# Designing a minibinder for an ArsR family regulator

How does a small protein grip a surface where greasy side chains sit among polar groups and exposed backbone? Covering the greasy parts is usually favorable, but any polar group cut off from water needs a new partner. That is the problem posed by a largely helical site on a bacterial ArsR family transcriptional regulator.

The target's sequence is: MEIDRVVHEPARLLIMAVLSKVKWADFNFLLAATGLSKGNLSKQTARLEEAGYIEIEKFFKGKVPATRYRITDQGKIALAAYWKRLTELQNSLNTEP

The 93-residue minibinder meets it with two helices and starts as: SEGMTPREKAYWGIDLLIDGLKVLEGFLDVLPAYADEGIPMDPEDVRIRNAFIKRFKRLLDLLSKNELDKAAETLREMKRLYREAKARLKAKQ

Predicted complex (target, then binder):
Amino acid sequence: MEIDRVVHEPARLLIMAVLSKVKWADFNFLLAATGLSKGNLSKQTARLEEAGYIEIEKFFKGKVPATRYRITDQGKIALAAYWKRLTELQNSLNTEP
Amino acid sequence: SEGMTPREKAYWGIDLLIDGLKVLEGFLDVLPAYADEGIPMDPEDVRIRNAFIKRFKRLLDLLSKNELDKAAETLREMKRLYREAKARLKAKQ
Repeated sequence: MEIDRVVHEPARLLIMAVLSKVKWADFNFLLAATGLSKGNLSKQTARLEEAGYIEIEKFFKGKVPATRYRITDQGKIALAAYWKRLTELQNSLNTEP
Repeated sequence: SEGMTPREKAYWGIDLLIDGLKVLEGFLDVLPAYADEGIPMDPEDVRIRNAFIKRFKRLLDLLSKNELDKAAETLREMKRLYREAKARLKAKQ
């Protein structure tokens, strides 16, 4: 029952799954791919960054501010561990009593 | 779910969750057009994505409440939306 509660939340799972399929994503790409509201996306990416699971890079394209996101190695490991925990839990329930 | 032991229900709930996550991964694989910045999504693709995401959130909510029959129905809806998204991607290629 040691499920990662940062990963085990619908919006955060969506964000991590999307970011695991690309090298970098900007804010509009994440909005389009996840279907989250702007506010919810901002909140959940902050939570994932705090956990170390994603990186948020803020920079300038000339004079225009820009933001990009990527899943970190820690985030990839956490997502894989989440899958592994679900599979282990299911397997433990498949044994006859 | 009627007549299932608690152990069988727990197994089924985890199976639905794992299957739901696999469907989500597949759905995200068929939405690659978002890699091109500045290209707006076709409104029908937006509708399908929004409908899918709504069902995924509903699936997790129903599983948390141990509403396994409703969760299974929701998962079937997600699979239909995934197939629709996949067909639309194929038609664009």

Each variant is built on the best design so far and compared with it. All structures and binding effects here are computed predictions, not measurements.

## F56Y

What does an added hydroxyl do on the binder's second helix? Predicted affinity increases, and the swap is kept. Phe56 rests against target Leu13 and Leu14, while Tyr56 holds only Leu14. Elsewhere, binder Lys57 gains hydrogen bonds to the backbone of target Thr34 and Gly35, so the benefit may be indirect.

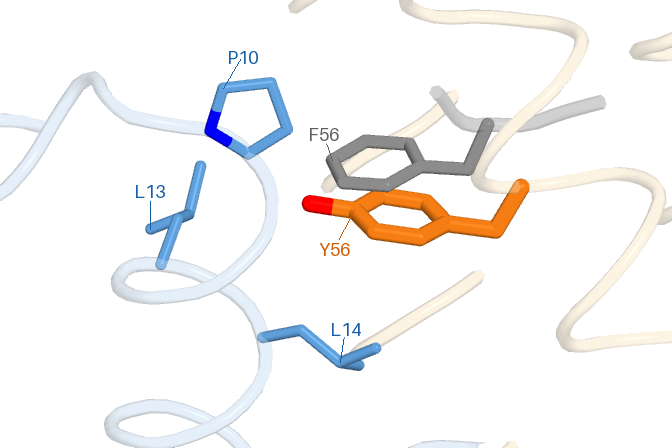
F56Y beside target Pro10, Leu13 and Leu14, with the old side chain gray, the new one orange and target residues blue. Each close-up shows one of several predicted models, with close polar atoms joined by dashes; the text follows the consensus of the predictions, so the two can differ.

## L24R and N50S

What if the first helix takes an arginine and the second a serine? Predicted affinity falls sharply, and both swaps are dropped. Binder Leu24 originally touches target Leu14, while binder Asn50 only grazes target Ala32. Neither replacement can be placed reliably. A charge forced against a hydrophobic patch is a plausible cause, but the swaps are not tested separately.

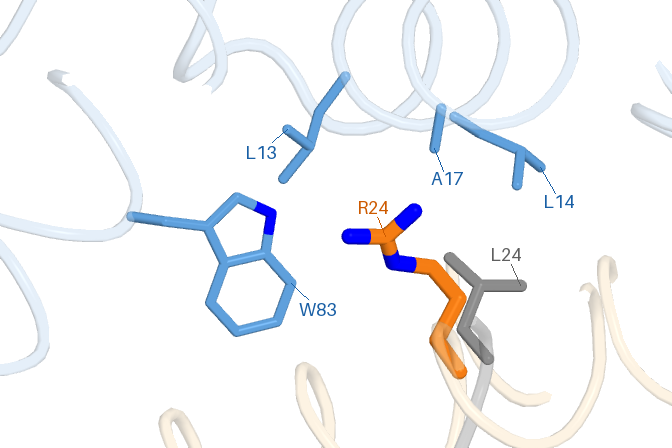
L24R with target Leu13, Leu14, Ala17 and Trp83.

## K57Y

How does an aromatic ring compare with lysine at binder position 57? It brings a large increase in predicted affinity and joins the best design so far. Lys57 hydrogen-bonds to the backbone of target Thr34 and Gly35. Tyr57 keeps the Thr34 bond and also lies against target Pro10, Ala11 and Leu14. Tyrosine probably suits this spot because it covers nonpolar surface while still offering the backbone a polar partner.

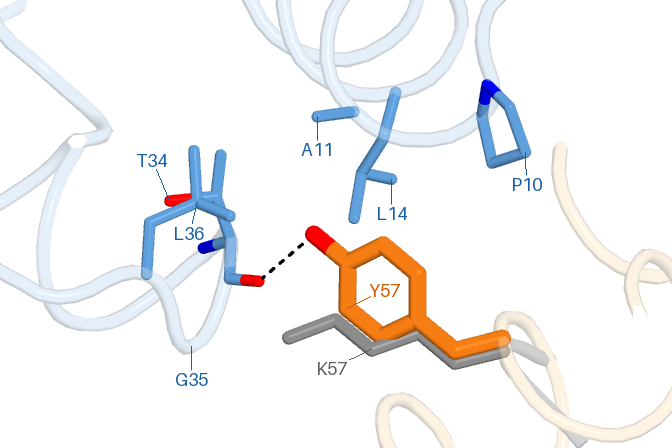
K57Y with target Pro10, Ala11, Leu14, Thr34 and Gly35.

## E25Y

What happens when a first-helix glutamate becomes tyrosine? Predicted affinity holds about steady, so Glu25 stays. Its salt bridge to target Lys21 gives way to packing against target Ala17, Lys21 and Trp83, apparently an even trade.

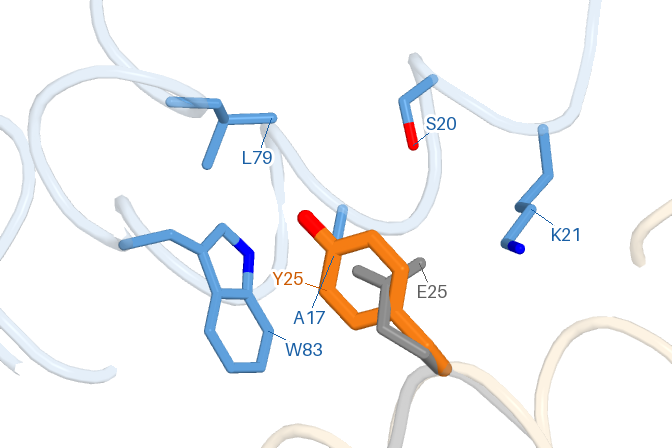
E25Y with target Ala17, Lys21 and Trp83.

## I18E

How does glutamate fare in place of the first helix's Ile18? Predicted affinity decreases steeply, and the swap is rejected. Isoleucine contacts target Leu86 and Gln90. Glutamate still reaches Leu86 and hydrogen-bonds to the side chain and backbone of target Thr87. Those bonds probably cannot repay the cost of stripping water from a carboxylate.

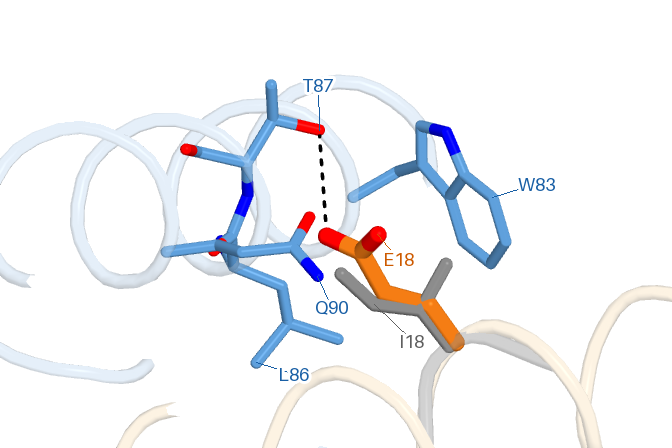
I18E with target Trp83, Leu86, Thr87 and Gln90.

## R49Y

Does it matter whether binder position 49 holds arginine or tyrosine? There is little change in predicted affinity, and arginine remains. Arg49 leans on target Ala32, whereas Tyr49 meets target Ala33 and bonds to its backbone. Nearby, binder Ile53 loses contact with target Ala33 and Thr34, which may cancel any gain.

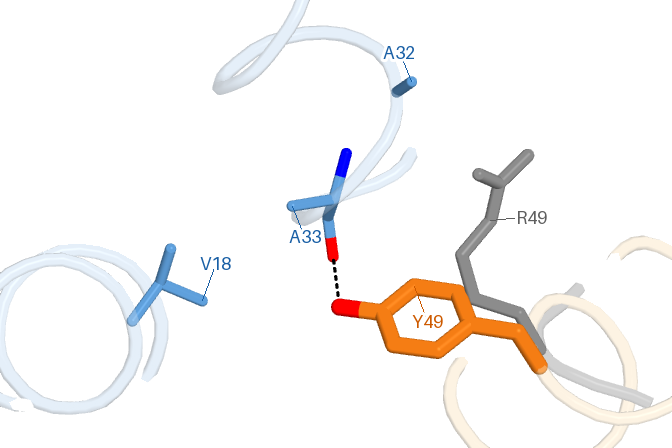
R49Y with target Val18, Ala32 and Ala33.

## Y11N

What comes of shrinking the first helix's Tyr11 to asparagine? Predicted affinity is essentially unchanged, and the swap is set aside. The ring spans target Gln90, Leu93 and Asn94. Asparagine keeps the Leu93 contact and hydrogen-bonds to Asn94, perhaps making up for the lost packing.

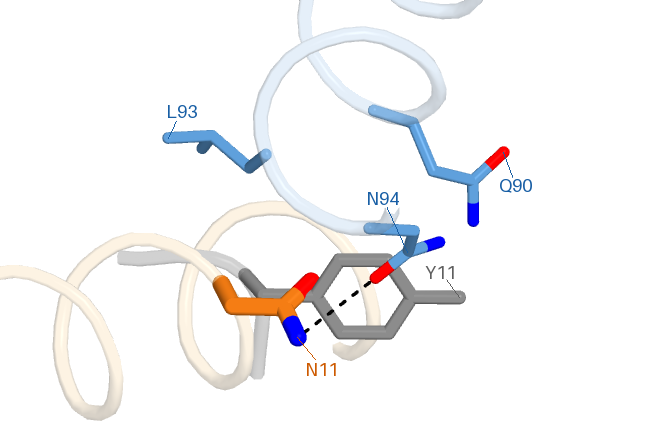
Y11N with target Gln90, Leu93 and Asn94.

## P32V and L60M

How do valine in the first helix and methionine in the second act together? The pair increases predicted affinity, and both are carried forward. Binder Pro32 has no lasting target contact, but Val32 reaches target Val22. Binder Met60 sits against target Pro10, as Leu60 does. The new hydrophobic contact, the removal of a proline from a helix or methionine's flexibility could each contribute, so neither swap alone gets the credit.

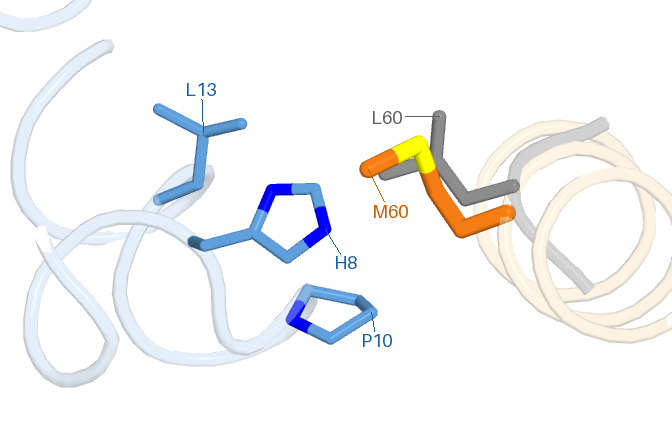
L60M with target His8, Pro10 and Leu13.

## L21Y

What does a bulkier side chain do at binder position 21? Predicted affinity barely moves, so leucine stays. Tyr21 keeps leucine's contacts with target Leu13 and Trp83 and adds Ala17. In a possible offset, binder Ile18 loses its packing on target Leu86 and Gln90, and binder Glu25 loses its salt bridge.

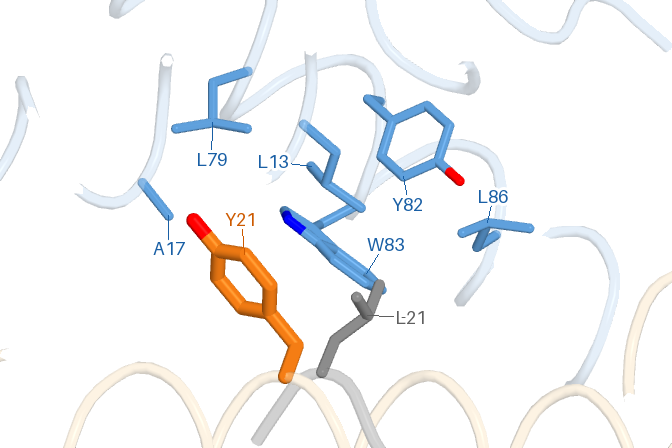
L21Y with target Leu13, Ala17 and Trp83.

## D15Q

Does the charge on binder Asp15 matter? With neutral glutamine, predicted affinity is about the same, and the swap is not adopted. Both side chains hydrogen-bond to target Gln90, suggesting that either polar group can serve.

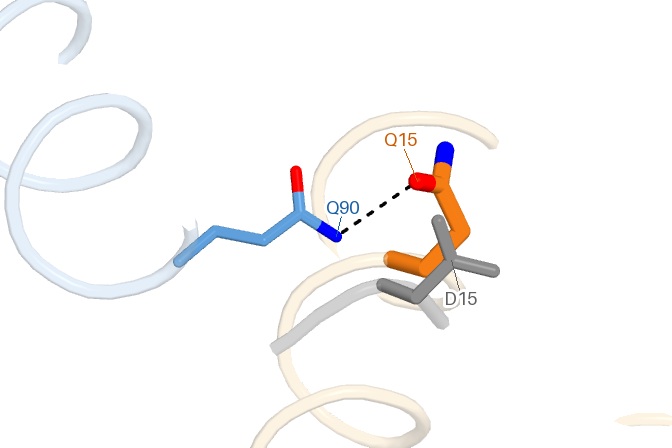
D15Q with target Gln90.

## V46E

What follows from putting a charge at position 46 of the second helix? The variant is level in predicted affinity, leaving valine in place. Neither side chain makes a consistent contact with the target, which likely explains the result.

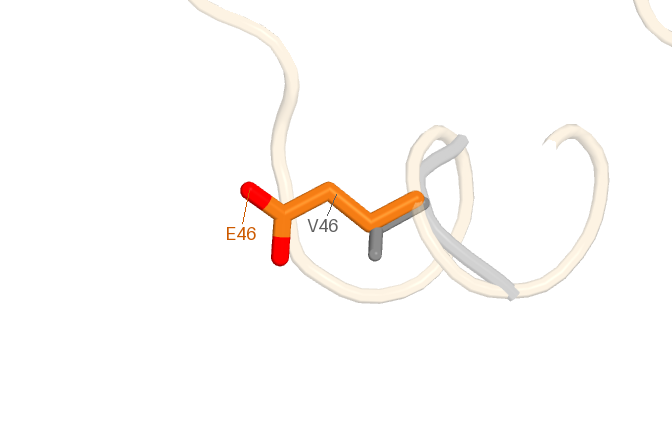
V46E, with no target residue near enough to draw.

## I53H

How does histidine compare with the binder's Ile53? It makes no appreciable difference to predicted affinity and is not kept. Both residues touch target Ala33 and Thr34. Histidine also reaches target Gly35 and bonds to the Ala33 backbone, gains that may only balance the cost of burying a polar ring.

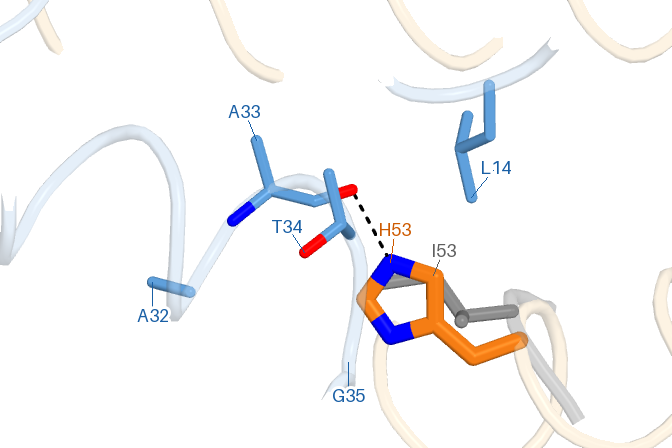
I53H with target Ala33, Thr34 and Gly35.

## I53V

And what about a smaller residue there? Predicted affinity is again much the same, and Ile53 remains. Valine gives up isoleucine's packing and merely brushes target Leu14, Ala33, Thr34 and Gly35. Close contact at this position appears to count for little.

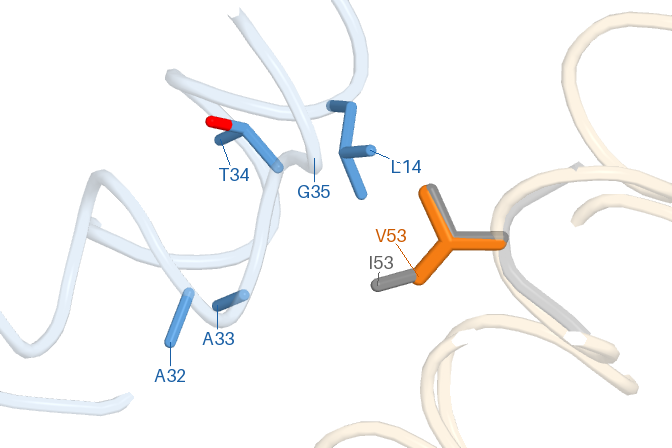
I53V with target Leu14, Ala33, Thr34 and Gly35.

## L28Y and A35V

What if two first-helix side chains grow at once? Predicted affinity stays roughly where it is, and neither swap is retained. Binder Leu28 contacts target Leu14, Ala17, Val18 and Lys21. Tyrosine trades Ala17 for target Ala33, bonding to its backbone. Binder position 35 meets target Phe29 as either alanine or valine. The extra bulk seems mostly to rearrange contacts.

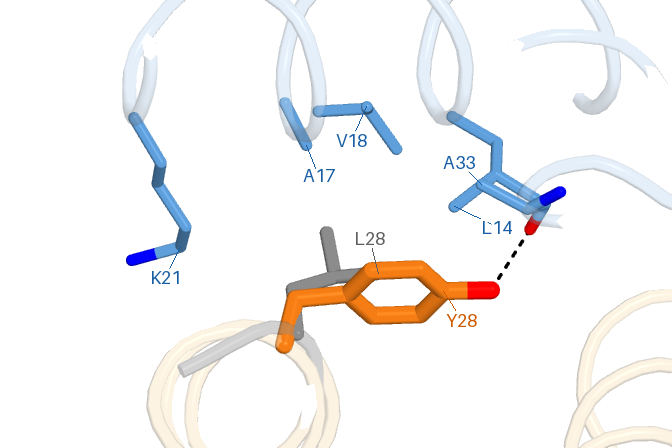
L28Y with target Leu14, Ala17, Val18, Lys21 and Ala33.

## L17I

Does side-chain branching matter at binder position 17? No real shift in predicted affinity follows, so leucine is kept. Both isomers rest on target Leu86, apparently doing the same hydrophobic job.

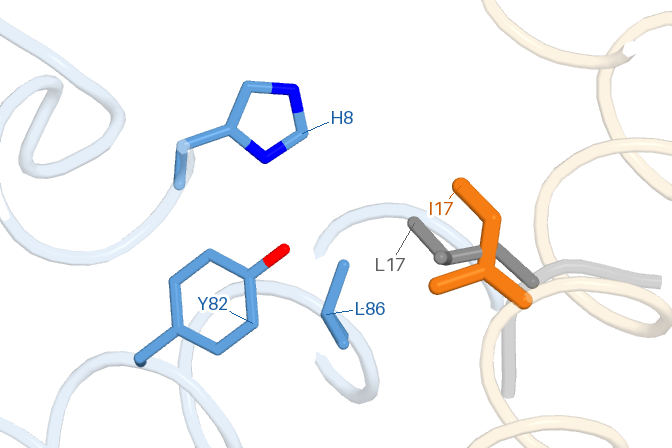
L17I with target His8, Tyr82 and Leu86.

## Y11M and Y57L

What happens when two binder tyrosines become methionine and leucine? There is a large decrease in predicted affinity, and both swaps are discarded. Met11 holds on to target Leu93 and Asn94 but loses Gln90. Leu57 keeps only target Pro10, giving up Ala11, Leu14 and the Thr34 backbone bond. Since position 11 tolerates asparagine, position 57 is the likelier cause, though this variant does not isolate it.

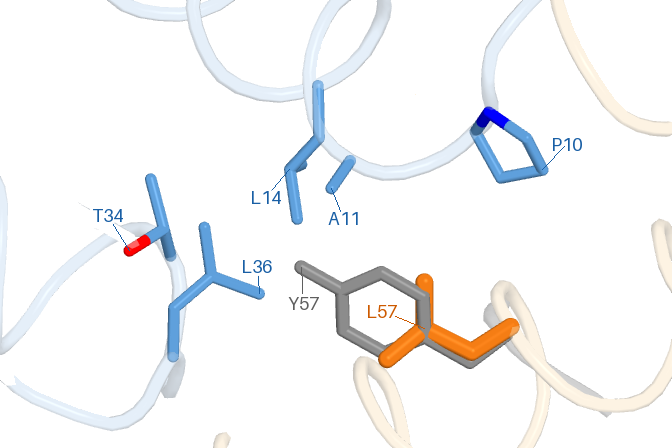
Y57L with target Pro10, Ala11, Leu14 and Thr34.

## F56Y, K57Y, P32V and L60M together

The best design overall carries these four swaps. Its predicted affinity is far higher than the starting design's, and its interface is modelled with confidence.

Its sequence is: SEGMTPREKAYWGIDLLIDGLKVLEGFLDVLVAYADEGIPMDPEDVRIRNAFIKRYYRLMDLLSKNELDKAAETLREMKRLYREAKARLKAKQ

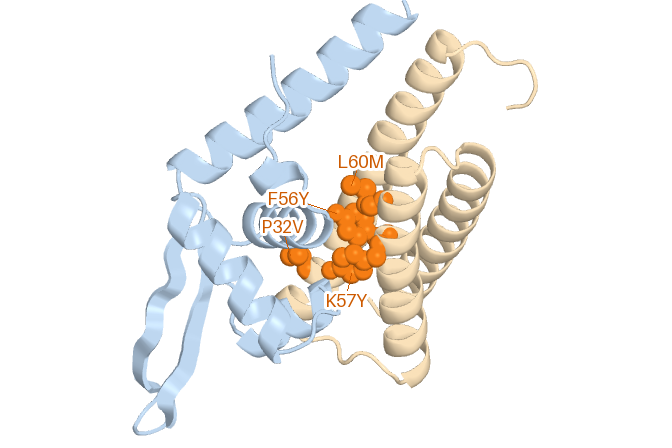
The whole complex, with the target pale blue, the binder pale orange and side chains that differ from the start as orange spheres.

## What this target wants from a binder

On the binder's second helix, the predictions most clearly favor tyrosine at 57, which covers target Pro10, Ala11 and Leu14 while bonding to the Thr34 backbone. They also favor tyrosine at 56, which in the final model touches target Pro10 and Leu14 and bonds to the Pro10 backbone. Binder Met60 and Val32 are favored as a pair.

Along the first helix, the favored design presents a hydrophobic stripe: binder Leu17 and Ile18 against target Leu86, binder Leu21 against target Leu13 and Trp83, and binder Leu24 and Leu28 against target Leu14. Beside it, binder Glu25 and Asp29 form salt bridges with target Lys21. Binder positions 11, 15, 17, 21, 25, 46, 49 and 53 accept the single swaps tried with little predicted effect.

The predictions argue against a charge at binder position 18 and, less certainly, against a charge at 24 or losing the tyrosine at 57. An extra hydrogen bond is not enough by itself. What they favor is nonpolar surface kept covered, with polar groups meeting partners at its border.